# Antibody mutations at the surface of ribonuclease VapC

A tryptophan on a helix of the bacterial ribonuclease VapC marks the site examined here, a mixed surface of leucines, prolines and charged side chains. The binder is an antibody Fv. All structures and outcomes below are predictions from a structural model, and none has been measured.

Target sequence: MYLLDTNILSELRRPKPHGAVLAWLEGVADTDLYLSAVTVGEIQAGIEITRRQDAAKAAEIEAWLDAVVETRHVLPMDGRVFREWARLMHGKPDTLIEDAMIAATARVHGLTVVTRNIRDFQSFGVPLLDPFKTE

Starting design: VH: QVQLVQSGAEVKKPGASVKVSCKASGYSLTGDYINWMRQAPGQGLEWMGWINPYNGKTTYADKFQGRVTFTLDTSISTAYMELSRLRSDDTAVYYCARENPLTPDPRFYWGQGTLVTVSS VL: DVVMTQSPLSLPVTLGQPASISCRSSQSLVRSKEYTYLHWYLQKPGQSPQLLIYLASNRASGVPDRFSGSGSGTDFTLKISRVEAEDVGVYYCMQSLQLPLTFGQGTKLEIK

Backbone model:
Amino acid sequence: MYLLDTNILSELRRPKPHGAVLAWLEGVADTDLYLSAVTVGEIQAGIEITRRQDAAKAAEIEAWLDAVVETRHVLPMDGRVFREWARLMHGKPDTLIEDAMIAATARVHGLTVVTRNIRDFQSFGVPLLDPFKTE
Amino acid sequence: QVQLVQSGAEVKKPGASVKVSCKASGYSLTGDYINWMRQAPGQGLEWMGWINPYNGKTTYADKFQGRVTFTLDTSISTAYMELSRLRSDDTAVYYCARENPLTPDPRFYWGQGTLVTVSS
Amino acid sequence: DVVMTQSPLSLPVTLGQPASISCRSSQSLVRSKEYTYLHWYLQKPGQSPQLLIYLASNRASGVPDRFSGSGSGTDFTLKISRVEAEDVGVYYCMQSLQLPLTFGQGTKLEIK
Repeated sequence: MYLLDTNILSELRRPKPHGAVLAWLEGVADTDLYLSAVTVGEIQAGIEITRRQDAAKAAEIEAWLDAVVETRHVLPMDGRVFREWARLMHGKPDTLIEDAMIAATARVHGLTVVTRNIRDFQSFGVPLLDPFKTE
Repeated sequence: QVQLVQSGAEVKKPGASVKVSCKASGYSLTGDYINWMRQAPGQGLEWMGWINPYNGKTTYADKFQGRVTFTLDTSISTAYMELSRLRSDDTAVYYCARENPLTPDPRFYWGQGTLVTVSS
Repeated sequence: DVVMTQSPLSLPVTLGQPASISCRSSQSLVRSKEYTYLHWYLQKPGQSPQLLIYLASNRASGVPDRFSGSGSGTDFTLKISRVEAEDVGVYYCMQSLQLPLTFGQGTKLEIK
């Protein structure tokens, strides 16, 4: 049971995603893949920045995000998750707010966080997987 | 690795219906789109539509609207295509194909195909 | 619907020689400069179609480097630098810019 970090999902959209990430994804059942609502929000924020510069590209990313959201489990930020987030954020810098939300989602739902940024998540005590190094 | 196994060849009379099954082997049917395509003997490929296994939503090509129905039985990881009011020009090999929407390459994972012959 | 037109429809080629297949769409397949929603498939005799080239110019995994795709907008070309016996089959272009997904008529490549 896996929760994809934003950078993994962004890698998959690239024209030529990293081969190790693709190989990992091919070995995982679709029902085992989860997304955080935080990740969806982060990608939408990037879409809005892109829209100012290139509306056609923003529409392209948005169509992709729509397909992802309608075909995958997107976990909400509910009260259980926000309580866990607050516990994880205690004594941590604000630069980790979104990562802590992802980690809190993973803890509440018993998921492994799939990320390239292992170091950013190590202090949250959640299972981690770096698909760039799973070969 | 996901494998798609389709039901066997069928012979039908004009006016009948056919229901082709497509079973995911080794994994559950999940979020990838299941496309349905056909190829008449000696002809090219024709997209019939798709179903989203996660939410059950269907999209049909206009040519087949009103004659085709896509369904799922997620308990046995099986997708179905039913084509009604068959005509002789519906004779074709029918394929199911999974399409992963997370990546930009349209790599389909095809079933082996099901020959449907419509003859009087 | 986007109409995809291939030429030639029949392509006899001498072994070891180059081959070129043309595909034209009734409208641009570019939404942004980054992606061109044109793809090439090979259907070998008795097999399901296999992806060769995606997004106009990217070779799919496991596809030999003698295959290349080019073009943009509405005009696209698949090239085989040196045809081998295993390249026999029907080649299709396909667009994924919008539904319905549409294929070219196919180009049957044969060794003469």

Numbering runs sequentially along each chain, without an antibody numbering scheme.

## Light-chain Ser32Lys and Tyr37Arg

This candidate pairs light-chain Ser32Lys and Tyr37Arg, and the predicted outcome is a large loss of affinity against the starting design. Both original CDR-L1 residues hydrogen-bond to target Glu60. Positive charges might seem to suit a glutamate, but no reliable complex emerges, perhaps because the long side chains do not fit.

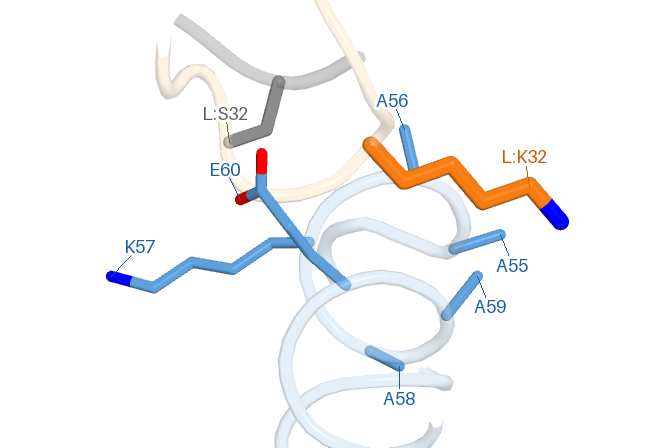
Light-chain Ser32Lys laid onto the earlier pose, with the old side chain gray, the new one orange and target residues Ala55 to Glu60 blue. Each close-up shows one of several predicted models, with close polar atoms joined by dashes; the discussion ignores those that don't recur across predictions.

## Light-chain Tyr35Phe

For light-chain Tyr35Phe, modelled binding is about level with the starting design, which is retained. This CDR-L1 position loses its hydrogen bonds to target Arg13, but the ring rests against Arg13 and Pro15, and light-chain Glu34 gains a salt bridge to Arg13. The hydroxyl appears dispensable.

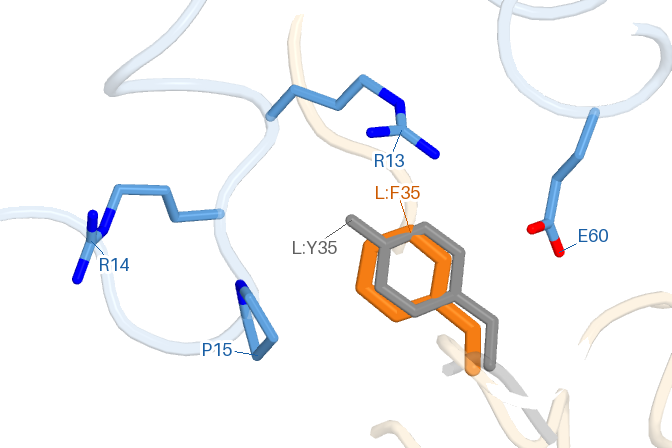
Light-chain Tyr35Phe beside target Arg13, Arg14, Pro15 and Glu60.

## Heavy-chain Asp105Phe

Heavy-chain Asp105Phe would seem to leave predicted affinity much higher. The CDR-H3 aspartate has no lasting target contact, whereas phenylalanine lies against target Pro17 and Leu22. Covering this nonpolar patch probably explains the gain, and heavy-chain Arg98 and Tyr109 also pick up contacts with target Ala29. This becomes the best design so far.

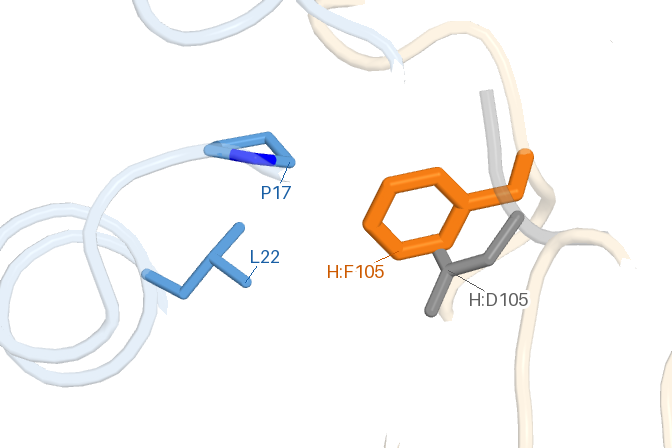
Heavy-chain Asp105Phe beside target Pro17 and Leu22.

## Heavy-chain Leu102Ile and light-chain Tyr35Glu

If heavy-chain Leu102Ile and light-chain Tyr35Glu go ahead, the best design so far is expected to remain much the better binder. The CDR-H3 leucine nestles among target Leu12, Leu25, Val68 and Arg72, its backbone hydrogen-bonded to Trp64. The candidate cannot be placed confidently. Isoleucine's branching may fit poorly, or the new glutamate may repel target Glu60.

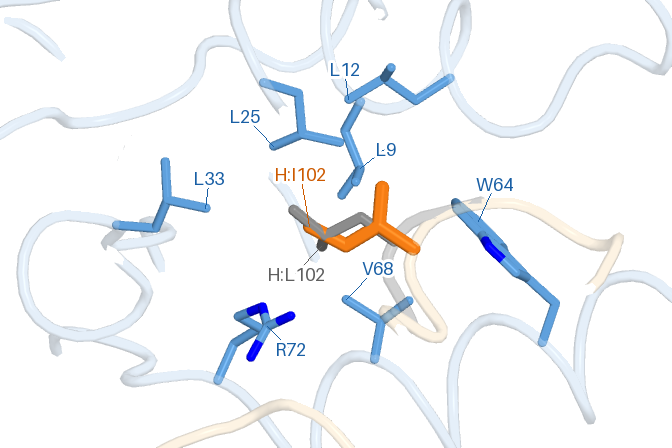
Heavy-chain Leu102Ile among target Leu12, Leu25, Trp64, Val68 and Arg72.

## Heavy-chain Pro104Gly and light-chain Ser61Ala

Following heavy-chain Pro104Gly and light-chain Ser61Ala, computed affinity falls far below the best design so far. Glycine loses proline's packing against target Arg13, and its CDR-H3 neighbours Thr103 and Phe105 lose target Leu12 and Pro17, suggesting a slacker loop. The CDR-L2 position makes no stable contact in either form, though its effect is not isolated.

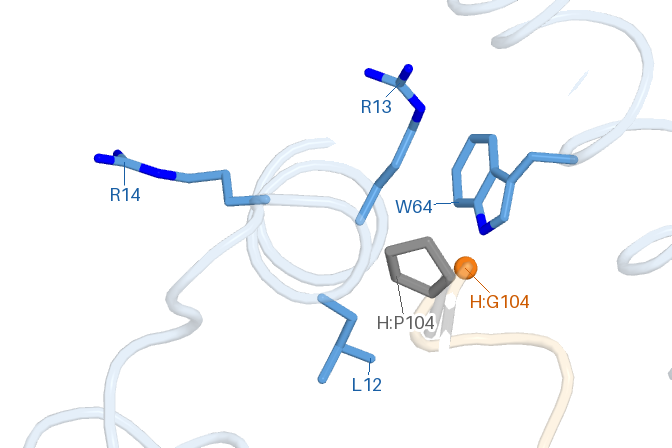
Heavy-chain Pro104Gly beside target Leu12, Arg13, Arg14 and Trp64.

## Light-chain Tyr54Arg

The predicted outcome of light-chain Tyr54Arg is a large loss of affinity. This framework tyrosine only grazes target Pro15, Lys16, Pro17 and Leu22, yet arginine leaves the complex uncertain. A positive charge may be unwelcome beside a lysine on an otherwise nonpolar patch.

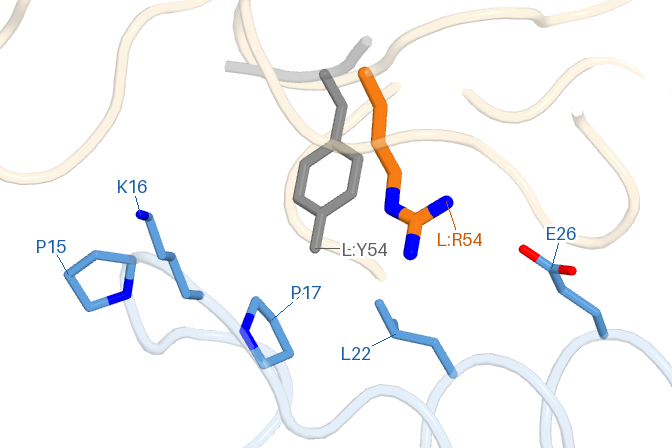
Light-chain Tyr54Arg near target Pro15, Lys16, Pro17, Leu22 and Glu26.

## Heavy-chain Tyr54Arg and light-chain Tyr54Val

With heavy-chain Tyr54Arg and light-chain Tyr54Val, modelled binding shows a loss relative to the best design so far. The CDR-H2 arginine extends packing from target His73 to Thr71 and Arg72, while valine falls short of the target. Heavy-chain Tyr33 loses its hydrogen bond to target Glu70, and contacts with target Ala29 disappear. Either mutation could be responsible.

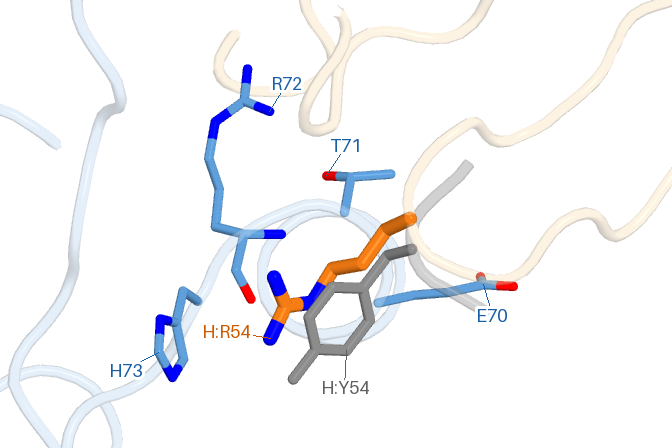
Heavy-chain Tyr54Arg beside target Glu70, Thr71, Arg72 and His73.

## Light-chain Arg31Ser and Asn58Asp

Light-chain Arg31Ser and Asn58Asp appear to leave predicted affinity much lower. The CDR-L1 arginine lies against target Glu60, while the CDR-L2 asparagine hydrogen-bonds to the backbone of target Pro15 and touches Lys16. No convincing arrangement is found afterwards. Serine's shorter reach and aspartate's lack of a side-chain hydrogen-bond donor are both plausible causes.

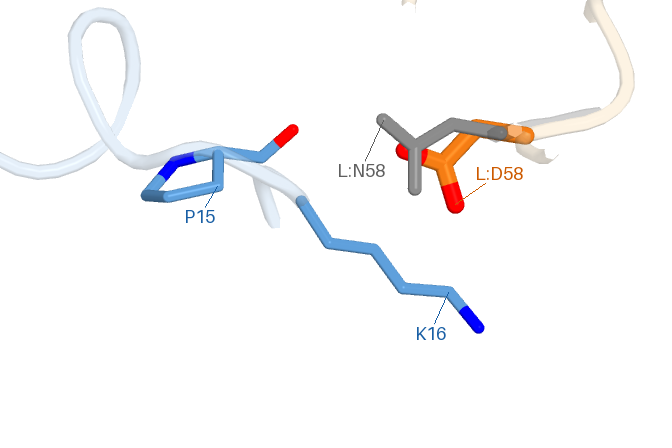
Light-chain Asn58Asp beside target Pro15 and Lys16.

## Heavy-chain Arg107Glu and light-chain Glu34Asp

If heavy-chain Arg107Glu and light-chain Glu34Asp are made, the best design so far stays well ahead in predicted binding. The CDR-H3 salt bridge to target Glu26 becomes an encounter between like charges. In CDR-L1, the shorter aspartate keeps the bridge to target Lys57 but loses the one to Arg13. Both mutations may weaken the charge pairing.

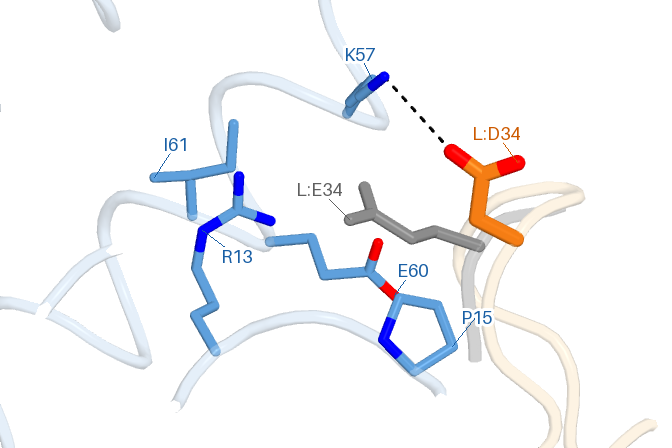
Light-chain Glu34Asp near target Arg13, Lys57 and Glu60.

## Heavy-chain Tyr27Arg and Arg107Lys

Computed affinity decreases sharply after heavy-chain Tyr27Arg and Arg107Lys. The CDR-H1 tyrosine touches target Asp30, and the CDR-H3 arginine both packs and pairs with target Glu26. Although lysine preserves that charge, the candidate has no dependable bound structure, so the contacts cannot show which mutation is at fault.

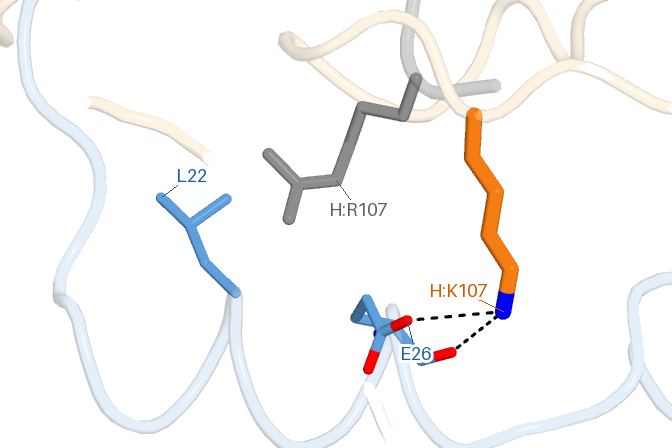
Heavy-chain Arg107Lys beside target Leu22 and Glu26.

## Heavy-chain Phe105Leu

For heavy-chain Phe105Leu, the prediction is a loss of affinity. Leucine still reaches target Pro17 and Leu22, and heavy-chain Thr103 gains a hydrogen bond to the backbone of target Leu12, but heavy-chain Arg98 and Tyr109 lose target Ala29. The broader aromatic ring may cover the patch better.

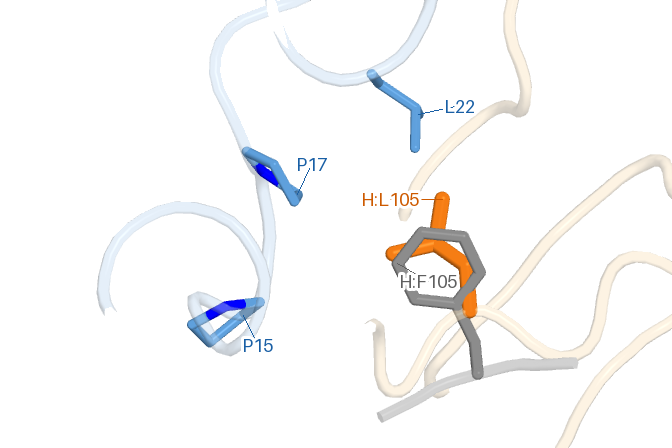
Heavy-chain Phe105Leu beside target Pro15, Pro17 and Leu22.

## Heavy-chain Gly31Gln

Modelled binding of heavy-chain Gly31Gln is far weaker than that of the best design so far. The CDR-H1 glycine just brushes target Thr71, and with glutamine the antibody finds no clear placement. The loop may need glycine's small size or its unusual backbone angles.

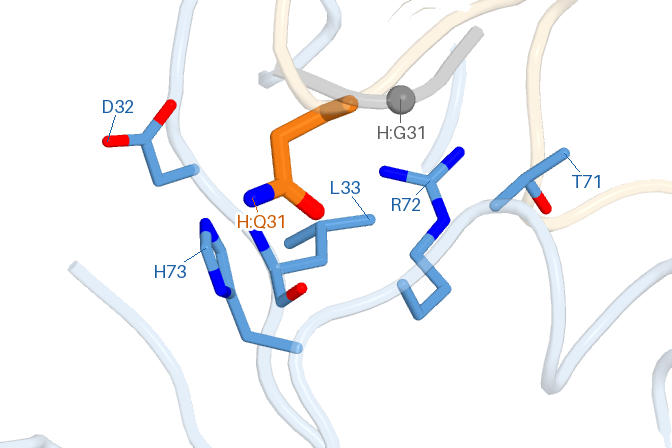
Heavy-chain Gly31Gln laid onto the earlier pose, near target Asp32, Thr71, Arg72 and His73.

## Light-chain Val30Ser and Leu101Tyr

Light-chain Val30Ser and Leu101Tyr would seem to leave predicted affinity higher. Neither position, in CDR-L1 and CDR-L3 respectively, holds a target contact before or after. Some contacts elsewhere even vanish, including heavy-chain Phe105 against target Leu22, so the interface does not explain the gain. Both mutations are carried forward.

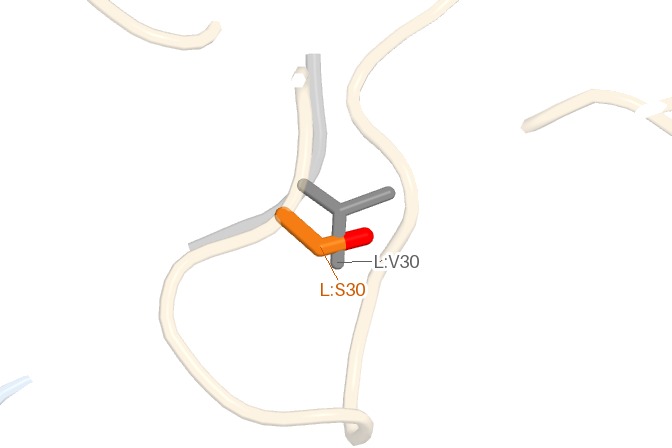
Light-chain Val30Ser, with no target residue close enough to draw.

## Heavy-chain Thr30Tyr

If heavy-chain Thr30Tyr goes ahead, the best design so far is expected to remain the better binder. Unlike threonine, the CDR-H1 tyrosine lies against target Asp30, Thr31 and His73, hydrogen-bonding to the last. However, light-chain Tyr35 and Tyr37 lose packing against target Glu60, so the added bulk may disturb the fit elsewhere.

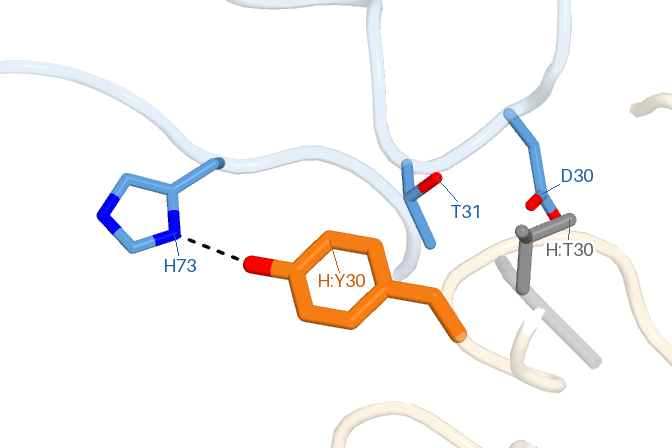
Heavy-chain Thr30Tyr beside target Asp30, Thr31 and His73.

## Heavy-chain Phe105Gly and Arg107Tyr

Following heavy-chain Phe105Gly and Arg107Tyr, computed affinity drops steeply. Packing against target Pro17 and the salt bridge to target Glu26 both vanish, and neither new CDR-H3 residue engages the target. Light-chain Asn58 also lets go of target Pro15 and Lys16, suggesting that this whole region loosens.

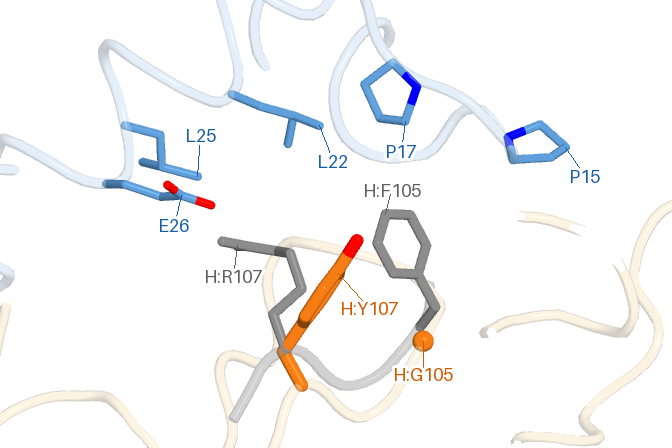
Heavy-chain Phe105Gly and Arg107Tyr near target Pro17, Leu22 and Glu26.

## Heavy-chain Asp32Tyr

The predicted outcome of heavy-chain Asp32Tyr is a gain of affinity, and the mutation is kept. It trades a salt bridge with target Arg72 for a hydrogen bond to the backbone of target Ala29. Heavy-chain Gly31 gains backbone hydrogen bonds to target Thr71 and Arg72, and heavy-chain Tyr33 reaches target Ala67. CDR-H1 may settle better without a negative charge near target Asp30.

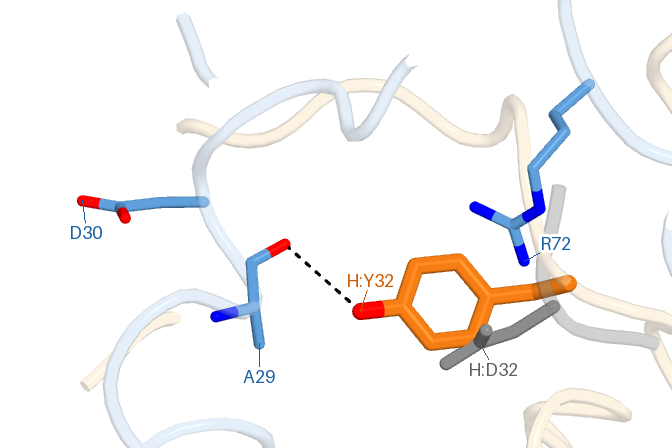
Heavy-chain Asp32Tyr beside target Ala29, Asp30 and Arg72.

## The resulting design

The best design overall carries heavy-chain Asp32Tyr and Asp105Phe with light-chain Val30Ser and Leu101Tyr. Its interface is modelled with confidence, and it is predicted to bind far better than the start.

Final sequence: VH: QVQLVQSGAEVKKPGASVKVSCKASGYSLTGYYINWMRQAPGQGLEWMGWINPYNGKTTYADKFQGRVTFTLDTSISTAYMELSRLRSDDTAVYYCARENPLTPFPRFYWGQGTLVTVSS VL: DVVMTQSPLSLPVTLGQPASISCRSSQSLSRSKEYTYLHWYLQKPGQSPQLLIYLASNRASGVPDRFSGSGSGTDFTLKISRVEAEDVGVYYCMQSLQLPYTFGQGTKLEIK

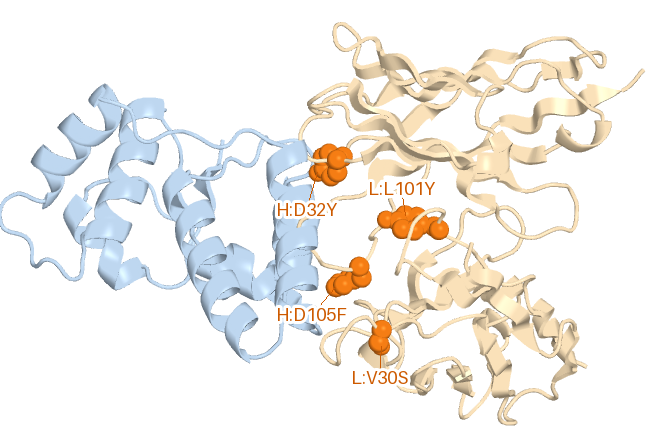
The final complex, with the target pale blue, the binder pale orange and side chains that differ from the start as orange spheres.

## What VapC wants from a binder

The predictions favor a largely nonpolar stretch in CDR-H3: heavy-chain Leu102 among the target's leucines near Trp64, Pro104 against target Arg13, and an aromatic ring at 105 over target Pro17. Heavy-chain Arg107 adds a salt bridge to target Glu26. Of these positions, only 105 is tested alone. In CDR-H1, glycine at 31 and tyrosine at 32 are preferred.

On the light chain, the favored designs keep Ser32 and Tyr37 hydrogen-bonded to target Glu60, Glu34 bridging target Arg13 and Lys57, and Asn58 at the backbone of target Pro15, although the evidence comes from paired mutations. Light-chain position 35 accepts either tyrosine or phenylalanine, and the pair Ser30 and Tyr101 helps without direct contact.

The predictions argue against added bulk at heavy-chain 30 or 31, a smaller side chain at heavy-chain 105, and arginine at light-chain 54. They also caution against assuming that opposite charges or extra contacts will improve a design.